Scientist: How does a nanobody grip a surface that mixes charged side chains, greasy patches and exposed backbone? That is the problem posed by this site on a nucleotidyltransferase domain-containing protein from Clostridiaceae.

The target sequence is: MFQKPELEQIIRQIIEKYNPQDIYVFGSYAKGVVHRYSDIDLCLIVDVQNKRAFKRRLHLEIDYDVDLDIVVYTPEQWQKYNDDPARFANIIDREGESLIGRFH

The starting nanobody is: EVQLVESGGGLVQAGGSLGLSCSASGLIFSIYIMGWYRQAPGKQREFVARINSVGSTKYADTVKGRFTISRDNAKNTVYLQMNSLKPEDTAVYYCSSYLTKSLQYWGQGTLVTVSS

Colleague: Nothing here is measured; every structure and effect on binding comes from a model. Numbering runs sequentially along each chain, without an antibody scheme. Initially, the binder's CDR1 lies against the target helix bearing Glu8 and Arg12, CDR2 meets target Ile100 and Phe103, and CDR3 reaches target Glu97. Each variant is compared with the incumbent, the best design so far.

Scientist: Is complex formation favoured or disfavoured by Tyr32Arg with Tyr98Phe?

Colleague: Strongly disfavoured, in the prediction. Binder Tyr32 in CDR1 and Tyr98 in CDR3 hydrogen-bond to target Glu8 and Glu97 respectively. Phenylalanine lacks the hydroxyl and arginine the ring, but no reliable complex emerges to show which matters.

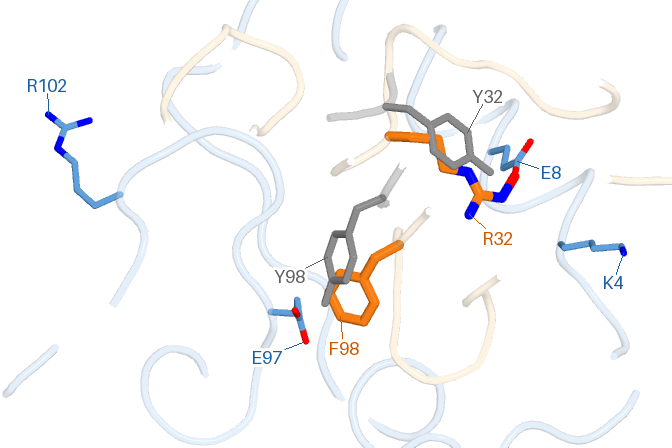
Tyr32Arg and Tyr98Phe near target Glu8 and Glu97, with old side chains gray, new ones orange and target residues blue. The close-ups each come from a single predicted structure, whose polar contacts are dashed; the text goes by what most predictions agree on, which may be fewer bonds.

Scientist: Do Ile31Pro, Lys101Glu and Ser102His leave binding unchanged?

Colleague: No, predicted binding goes down. In CDR1, proline keeps isoleucine's contacts with target Ile11 and Arg12 but loses Glu8 and Ile15. In CDR3, binder Lys101 had a backbone hydrogen bond to target Glu97; glutamate puts a like charge there. Those changes may outweigh the histidine's new packing against target Met1 and Gly32.

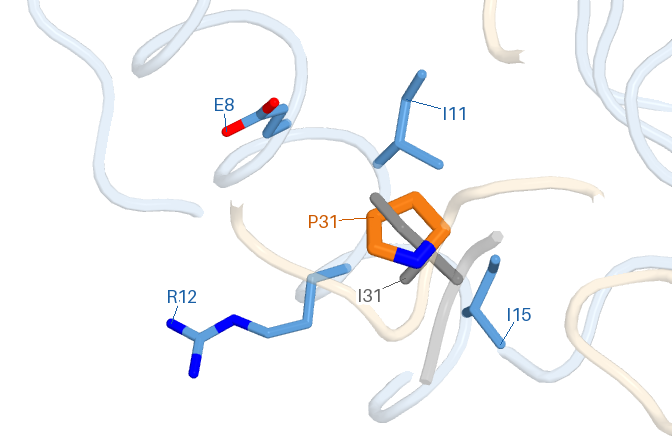
Ile31Pro beside target Glu8, Ile11, Arg12 and Ile15.

Scientist: Should Ile51Gly with Tyr98Phe and Leu99Pro be avoided?

Colleague: Yes, predicted binding drops steeply, and the pose is uncertain. Binder Ile51 in CDR2 only grazes target Phe103, whereas binder Leu99 hydrogen-bonds through its backbone to target Arg102. Proline could distort that backbone, and the hydroxyl facing target Glu97 is gone too.

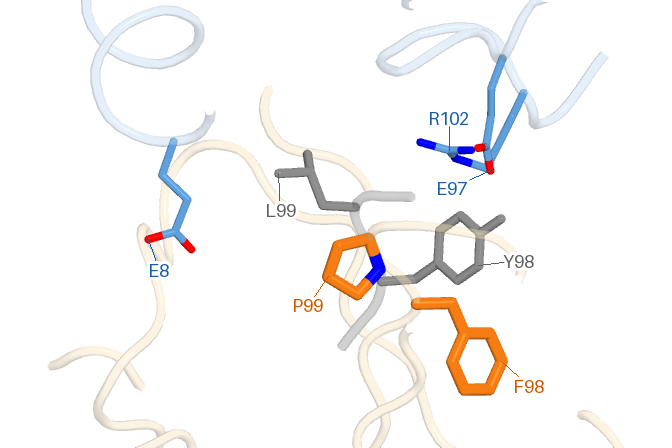
Leu99Pro and Tyr98Phe near target Glu97 and Arg102, with the variant laid onto the incumbent's pose.

Scientist: Can you tell me whether Ile28Val with Tyr32Thr damages the interface?

Colleague: Yes, binding is expected to suffer badly. Binder Ile28 rests against target Glu8, Gln9 and Arg12. Both substitutions shorten CDR1 side chains, and threonine probably cannot match tyrosine's reach to Glu8, though there is no dependable structure to confirm that.

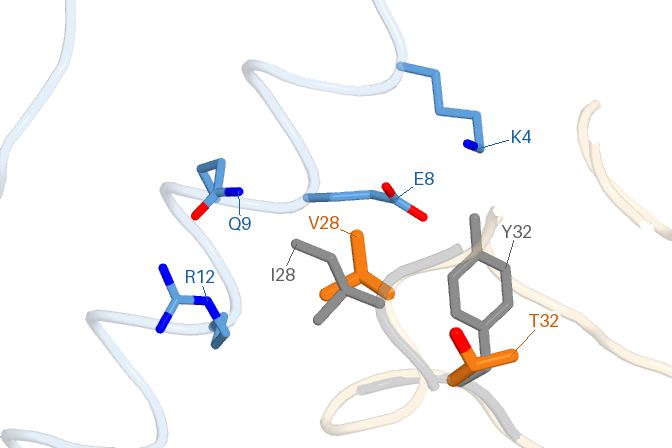
Ile28Val and Tyr32Thr near target Glu8, Gln9 and Arg12, with the variant superimposed on the incumbent's pose.

Scientist: Do Ile31Lys, Leu99Lys and Ser102His favour or disfavour the complex?

Colleague: They are computed to disfavour it heavily, leaving no trustworthy pose. Two hydrophobic side chains become charged. Binder position 31 faces target Ile11, Ile15 and Arg12, so lysine there could meet both a greasy surface and a like charge.

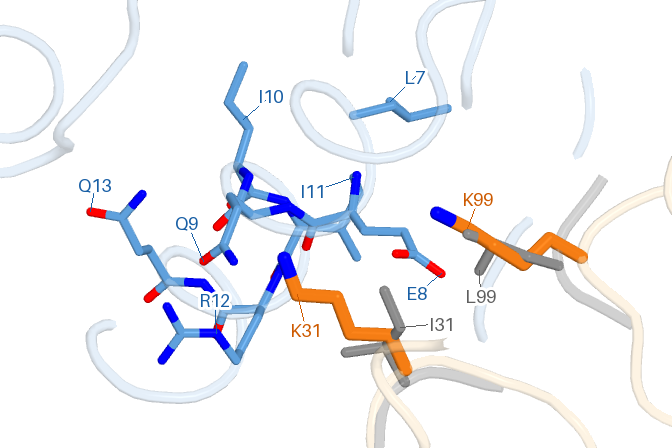
Ile31Lys and Leu99Lys near target Leu7 through Gln13, with the variant laid onto the incumbent's pose.

Scientist: Is binding unchanged with Ile28Asn, Tyr32His and Ile33Glu?

Colleague: No, it falls sharply in the model. The asparagine and histidine both hydrogen-bond to target Glu8, but the old packing at both positions disappears. Glutamate abandons isoleucine's contacts with target Arg102 and Phe103, and CDR2 loses its hold on target Ile100. The new hydrogen bonds apparently cannot repay those losses.

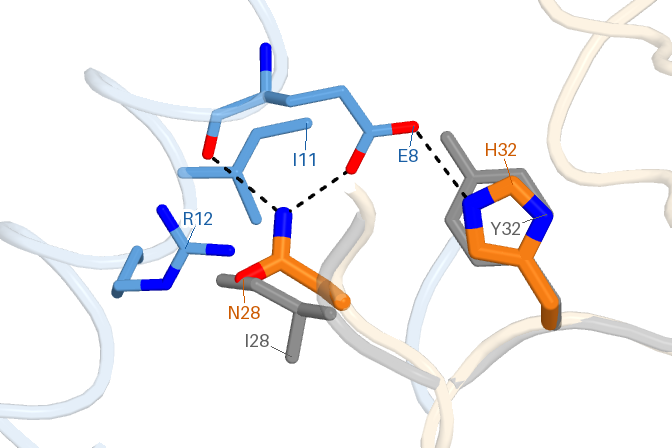
Ile28Asn and Tyr32His near target Glu8, Ile11 and Arg12, with the old binder laid onto the new pose.

Scientist: Should one avoid Ile31Thr with Ile51His and Leu103Ile?

Colleague: Yes, modelled binding drops. Threonine retains target Ile11 and Arg12 but loses Glu8 and Ile15. The histidine makes no lasting contact, and the new CDR3 isoleucine meets target Lys4 as leucine did. Poorer nonpolar coverage of the helix is a plausible cause.

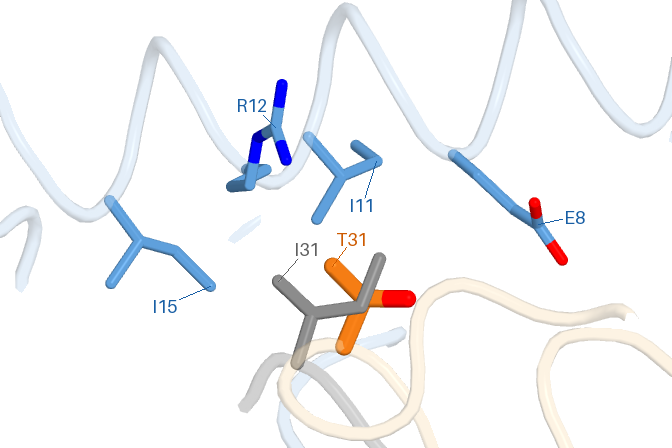
Ile31Thr beside target Glu8, Ile11, Arg12 and Ile15.

Scientist: Do Val54Ile, Tyr98Ser and Leu99Tyr damage the interface?

Colleague: Yes, the prediction is a severe loss, with no convincing pose. Binder Val54 in CDR2 touches target Ile100, and isoleucine is a modest enlargement. The CDR3 changes are more drastic: serine may fall short of target Glu97, while the neighbouring tyrosine may crowd the interface.

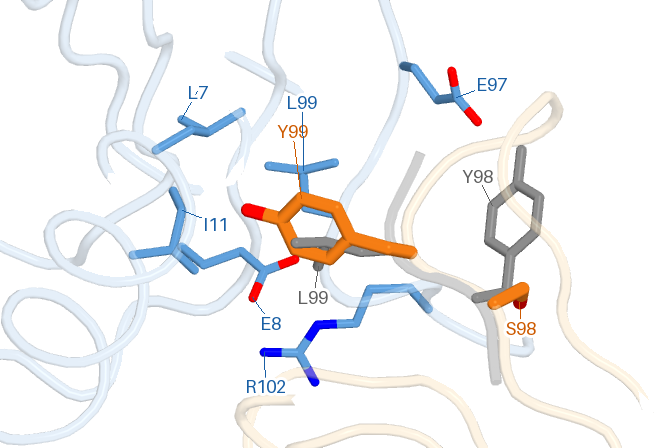
Leu99Tyr and Tyr98Ser near target Leu7, Ile11, Glu97 and Leu99.

Scientist: Is the complex favoured or disfavoured by Ile31Val with Tyr32Arg?

Colleague: Disfavoured, the model says. Valine keeps isoleucine's contacts except target Ile15. Arginine forms a salt bridge with target Glu8, but tyrosine's packing goes, as does the backbone hydrogen bond from binder Gly26 to target Lys4. An opposite charge may be a poor trade for that ring.

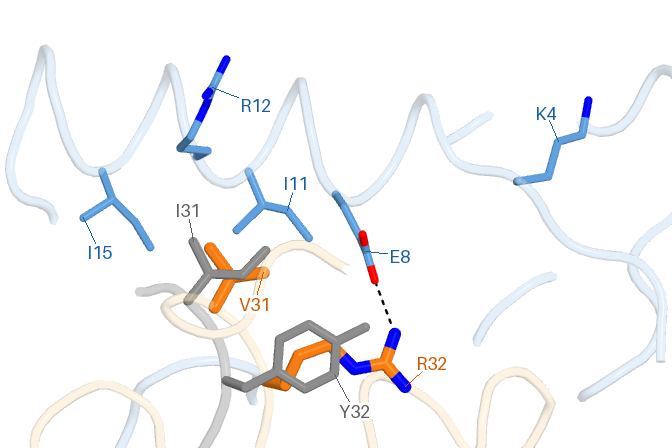
Ile31Val and Tyr32Arg beside target Glu8, Ile11, Arg12 and Ile15.

Scientist: Do Ile28Thr and Tyr98Gln leave binding as it is?

Colleague: No, predicted binding declines. Threonine hydrogen-bonds to target Glu8 but gives up Gln9 and Arg12. Glutamine preserves the hydrogen bond to target Glu97 without tyrosine's packing on Glu97 and Arg102. Polar contacts alone seem insufficient.

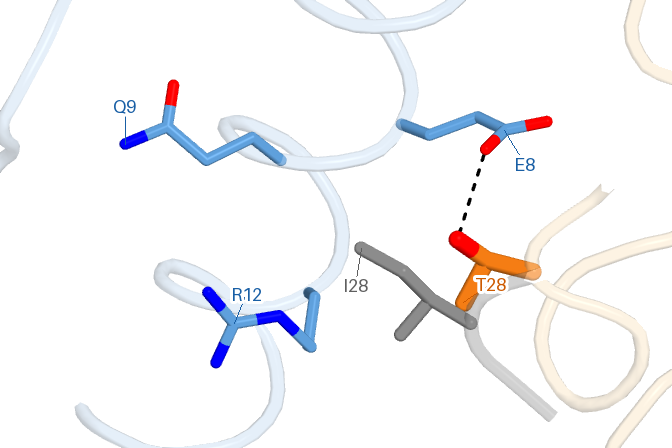
Ile28Thr beside target Glu8, Gln9 and Arg12.

Scientist: Should Lys101Arg with Ser102Tyr be avoided?

Colleague: No, the pair boosts predicted binding and becomes the incumbent. Arginine keeps the backbone hydrogen bond to target Glu97 and adds packing and a salt bridge there. Serine only brushed target Tyr29, whereas tyrosine lies against target Lys31 and Gly32. Binder Leu99 also reaches target Ile11. Either substitution could help, since both add contacts.

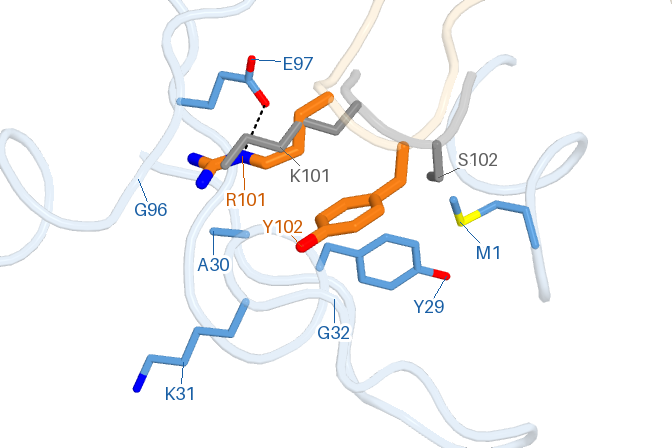
Lys101Arg and Ser102Tyr near target Tyr29, Lys31, Gly32 and Glu97.

Scientist: Would Ile28Thr with Ser53Leu and Ser56Arg damage the interface?

Colleague: Yes, binding is expected to suffer. In CDR2, leucine packs against target Ile15, Leu99 and Ile100, where serine made little contact, and arginine stays on target Phe103. But threonine again trades target Gln9 and Arg12 for a hydrogen bond to Glu8, and binder Ile31 loses target Ile15. The CDR1 losses may dominate.

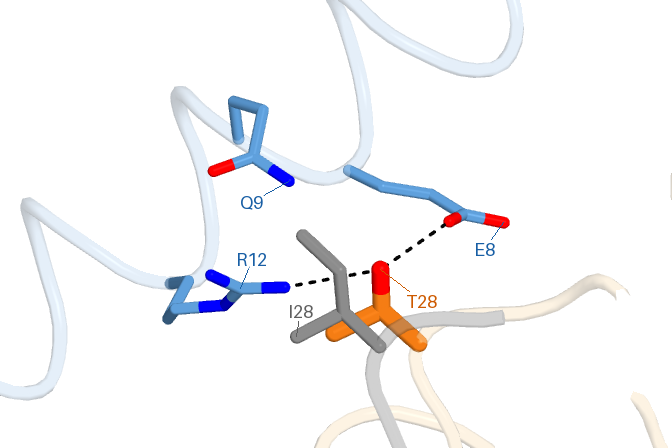
Ile28Thr against target Glu8, Gln9 and Arg12.

Scientist: Do Ile28Val, Ser56Arg and Lys58Glu favour or disfavour the complex?

Colleague: They favour it in the model, and all three carry forward. Valine loses target Gln9 but, unlike the similarly shaped threonine, keeps Arg12 as well as Glu8. Arginine maintains the contact with target Phe103. In CDR2, lysine hardly reached that ring; glutamate packs against it and hydrogen-bonds to the backbone of target His104, which may explain the gain.

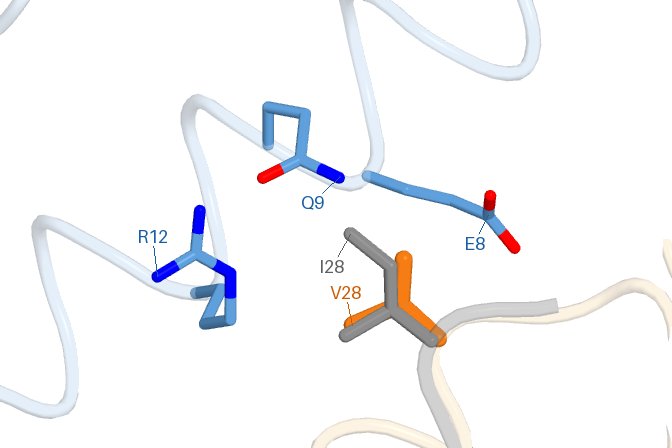
Ile28Val beside target Glu8, Gln9 and Arg12.

Scientist: Is binding unchanged by Ile31Val, Ile33Thr and Ser53Leu?

Colleague: No, predicted binding goes up, making this the incumbent. Valine releases target Ile15 while leucine covers it, along with target Leu99 and Ile100, so the two may be complementary. Threonine keeps isoleucine's contact with target Phe103. Binder Arg56 gains hydrogen bonds to the backbone of target Ile100 and Gly101, although binder Arg101 loses one to target Gly96.

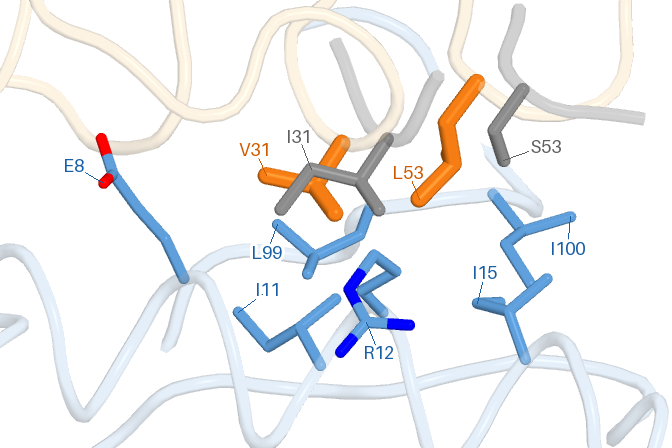
Ile31Val and Ser53Leu near target Ile11, Ile15, Leu99 and Ile100.

Scientist: Should Tyr98Glu with Arg101Pro be avoided?

Colleague: Yes, computed binding drops. Glutamate keeps none of tyrosine's contacts with target Glu97 and His104, perhaps because the acids repel. Proline still touches Glu97 but forfeits arginine's salt bridge and its hydrogen bonds to target Glu97 and Glu95.

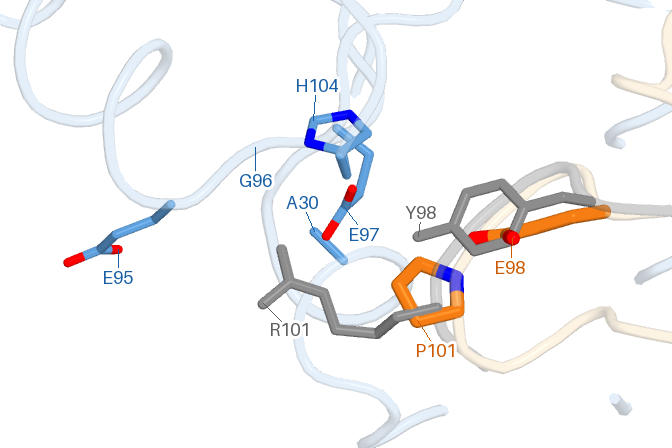
Arg101Pro and Tyr98Glu near target Glu95, Glu97 and His104.

Scientist: Can you tell me whether Leu27His, Tyr102Phe and Tyr105Arg harm the interface?

Colleague: Yes, binding likely suffers, according to the model. Binder position 27 stays peripheral. Phenylalanine still covers target Ala30, Lys31 and Gly32 but loses Met1 and the hydrogen bond to the Lys31 backbone. Arginine gives up tyrosine's packing on target Lys4, possibly through charge repulsion. Either CDR3 change could be responsible.

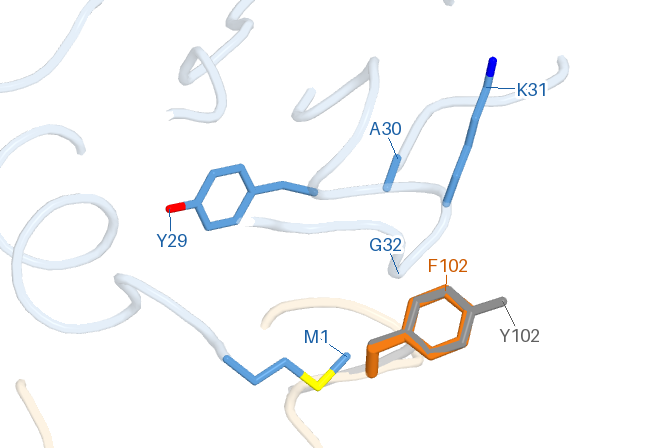
Tyr102Phe beside target Met1, Ala30, Lys31 and Gly32.

Scientist: Is complex formation favoured or disfavoured by Leu27Tyr, Ser30Pro and Tyr98Phe?

Colleague: Disfavoured, as predicted here. Both CDR1 positions remain at the margin. Phenylalanine loses the hydrogen bond to target Glu97 and scarcely meets it or His104, suggesting that the hydroxyl seats the ring. Backbone hydrogen bonds from binder Gly26 and Arg101 also disappear, though binder Tyr105 gains a hydrogen bond to target Lys4.

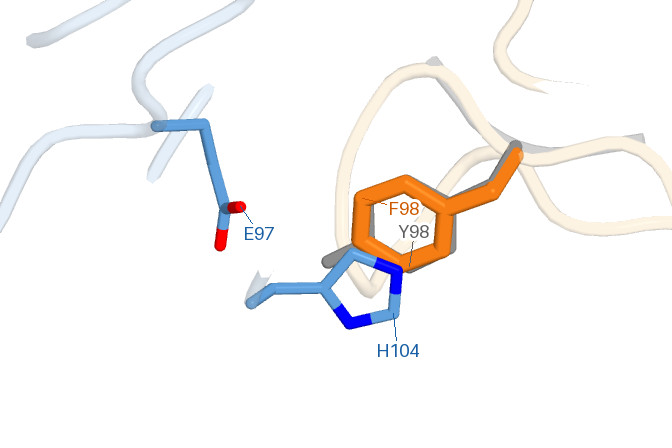
Tyr98Phe beside target Glu97 and His104.

Scientist: Which design is best overall?

Colleague: The one carrying Ile28Val, Ile31Val, Ile33Thr, Ser53Leu, Ser56Arg, Lys58Glu, Lys101Arg and Ser102Tyr. Its predicted binding is far better than the start's, with a confidently modelled interface.

Its sequence is: EVQLVESGGGLVQAGGSLGLSCSASGLVFSVYTMGWYRQAPGKQREFVARINLVGRTEYADTVKGRFTISRDNAKNTVYLQMNSLKPEDTAVYYCSSYLTRYLQYWGQGTLVTVSS

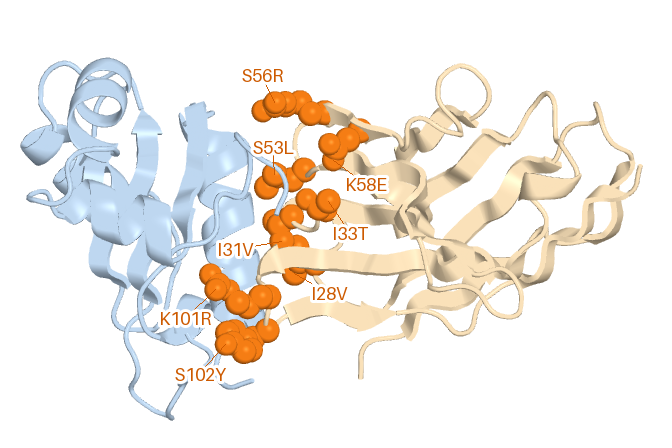
The final complex, with the target pale blue, the binder pale orange and side chains that differ from the start as orange spheres.

Scientist: What does this target want from a binder?

Colleague: The predictions favour hydrogen bonds supported by packing, though no substitution appears alone, so individual credit is inferred. Keep binder Tyr32 at target Glu8 and binder Tyr98 at target Glu97; every variant replacing either fares worse. Against the target's helix and hydrophobic patch, they favour nonpolar side chains: binder Val28, Val31, Leu53 and Leu99.

In CDR3, they favour binder Arg101 pairing with target Glu97, and binder Tyr102 covering target Lys31 and Gly32. In CDR2, binder Asn52 and Arg56 hydrogen-bond to the backbone around target Ile100, while binder Glu58 joins CDR1's Thr33 against target Phe103. The predictions argue against acids beside target Glu97, prolines at binder positions 31, 99 and 101, and polar replacements at 28 and 31 that give up packing on the helix.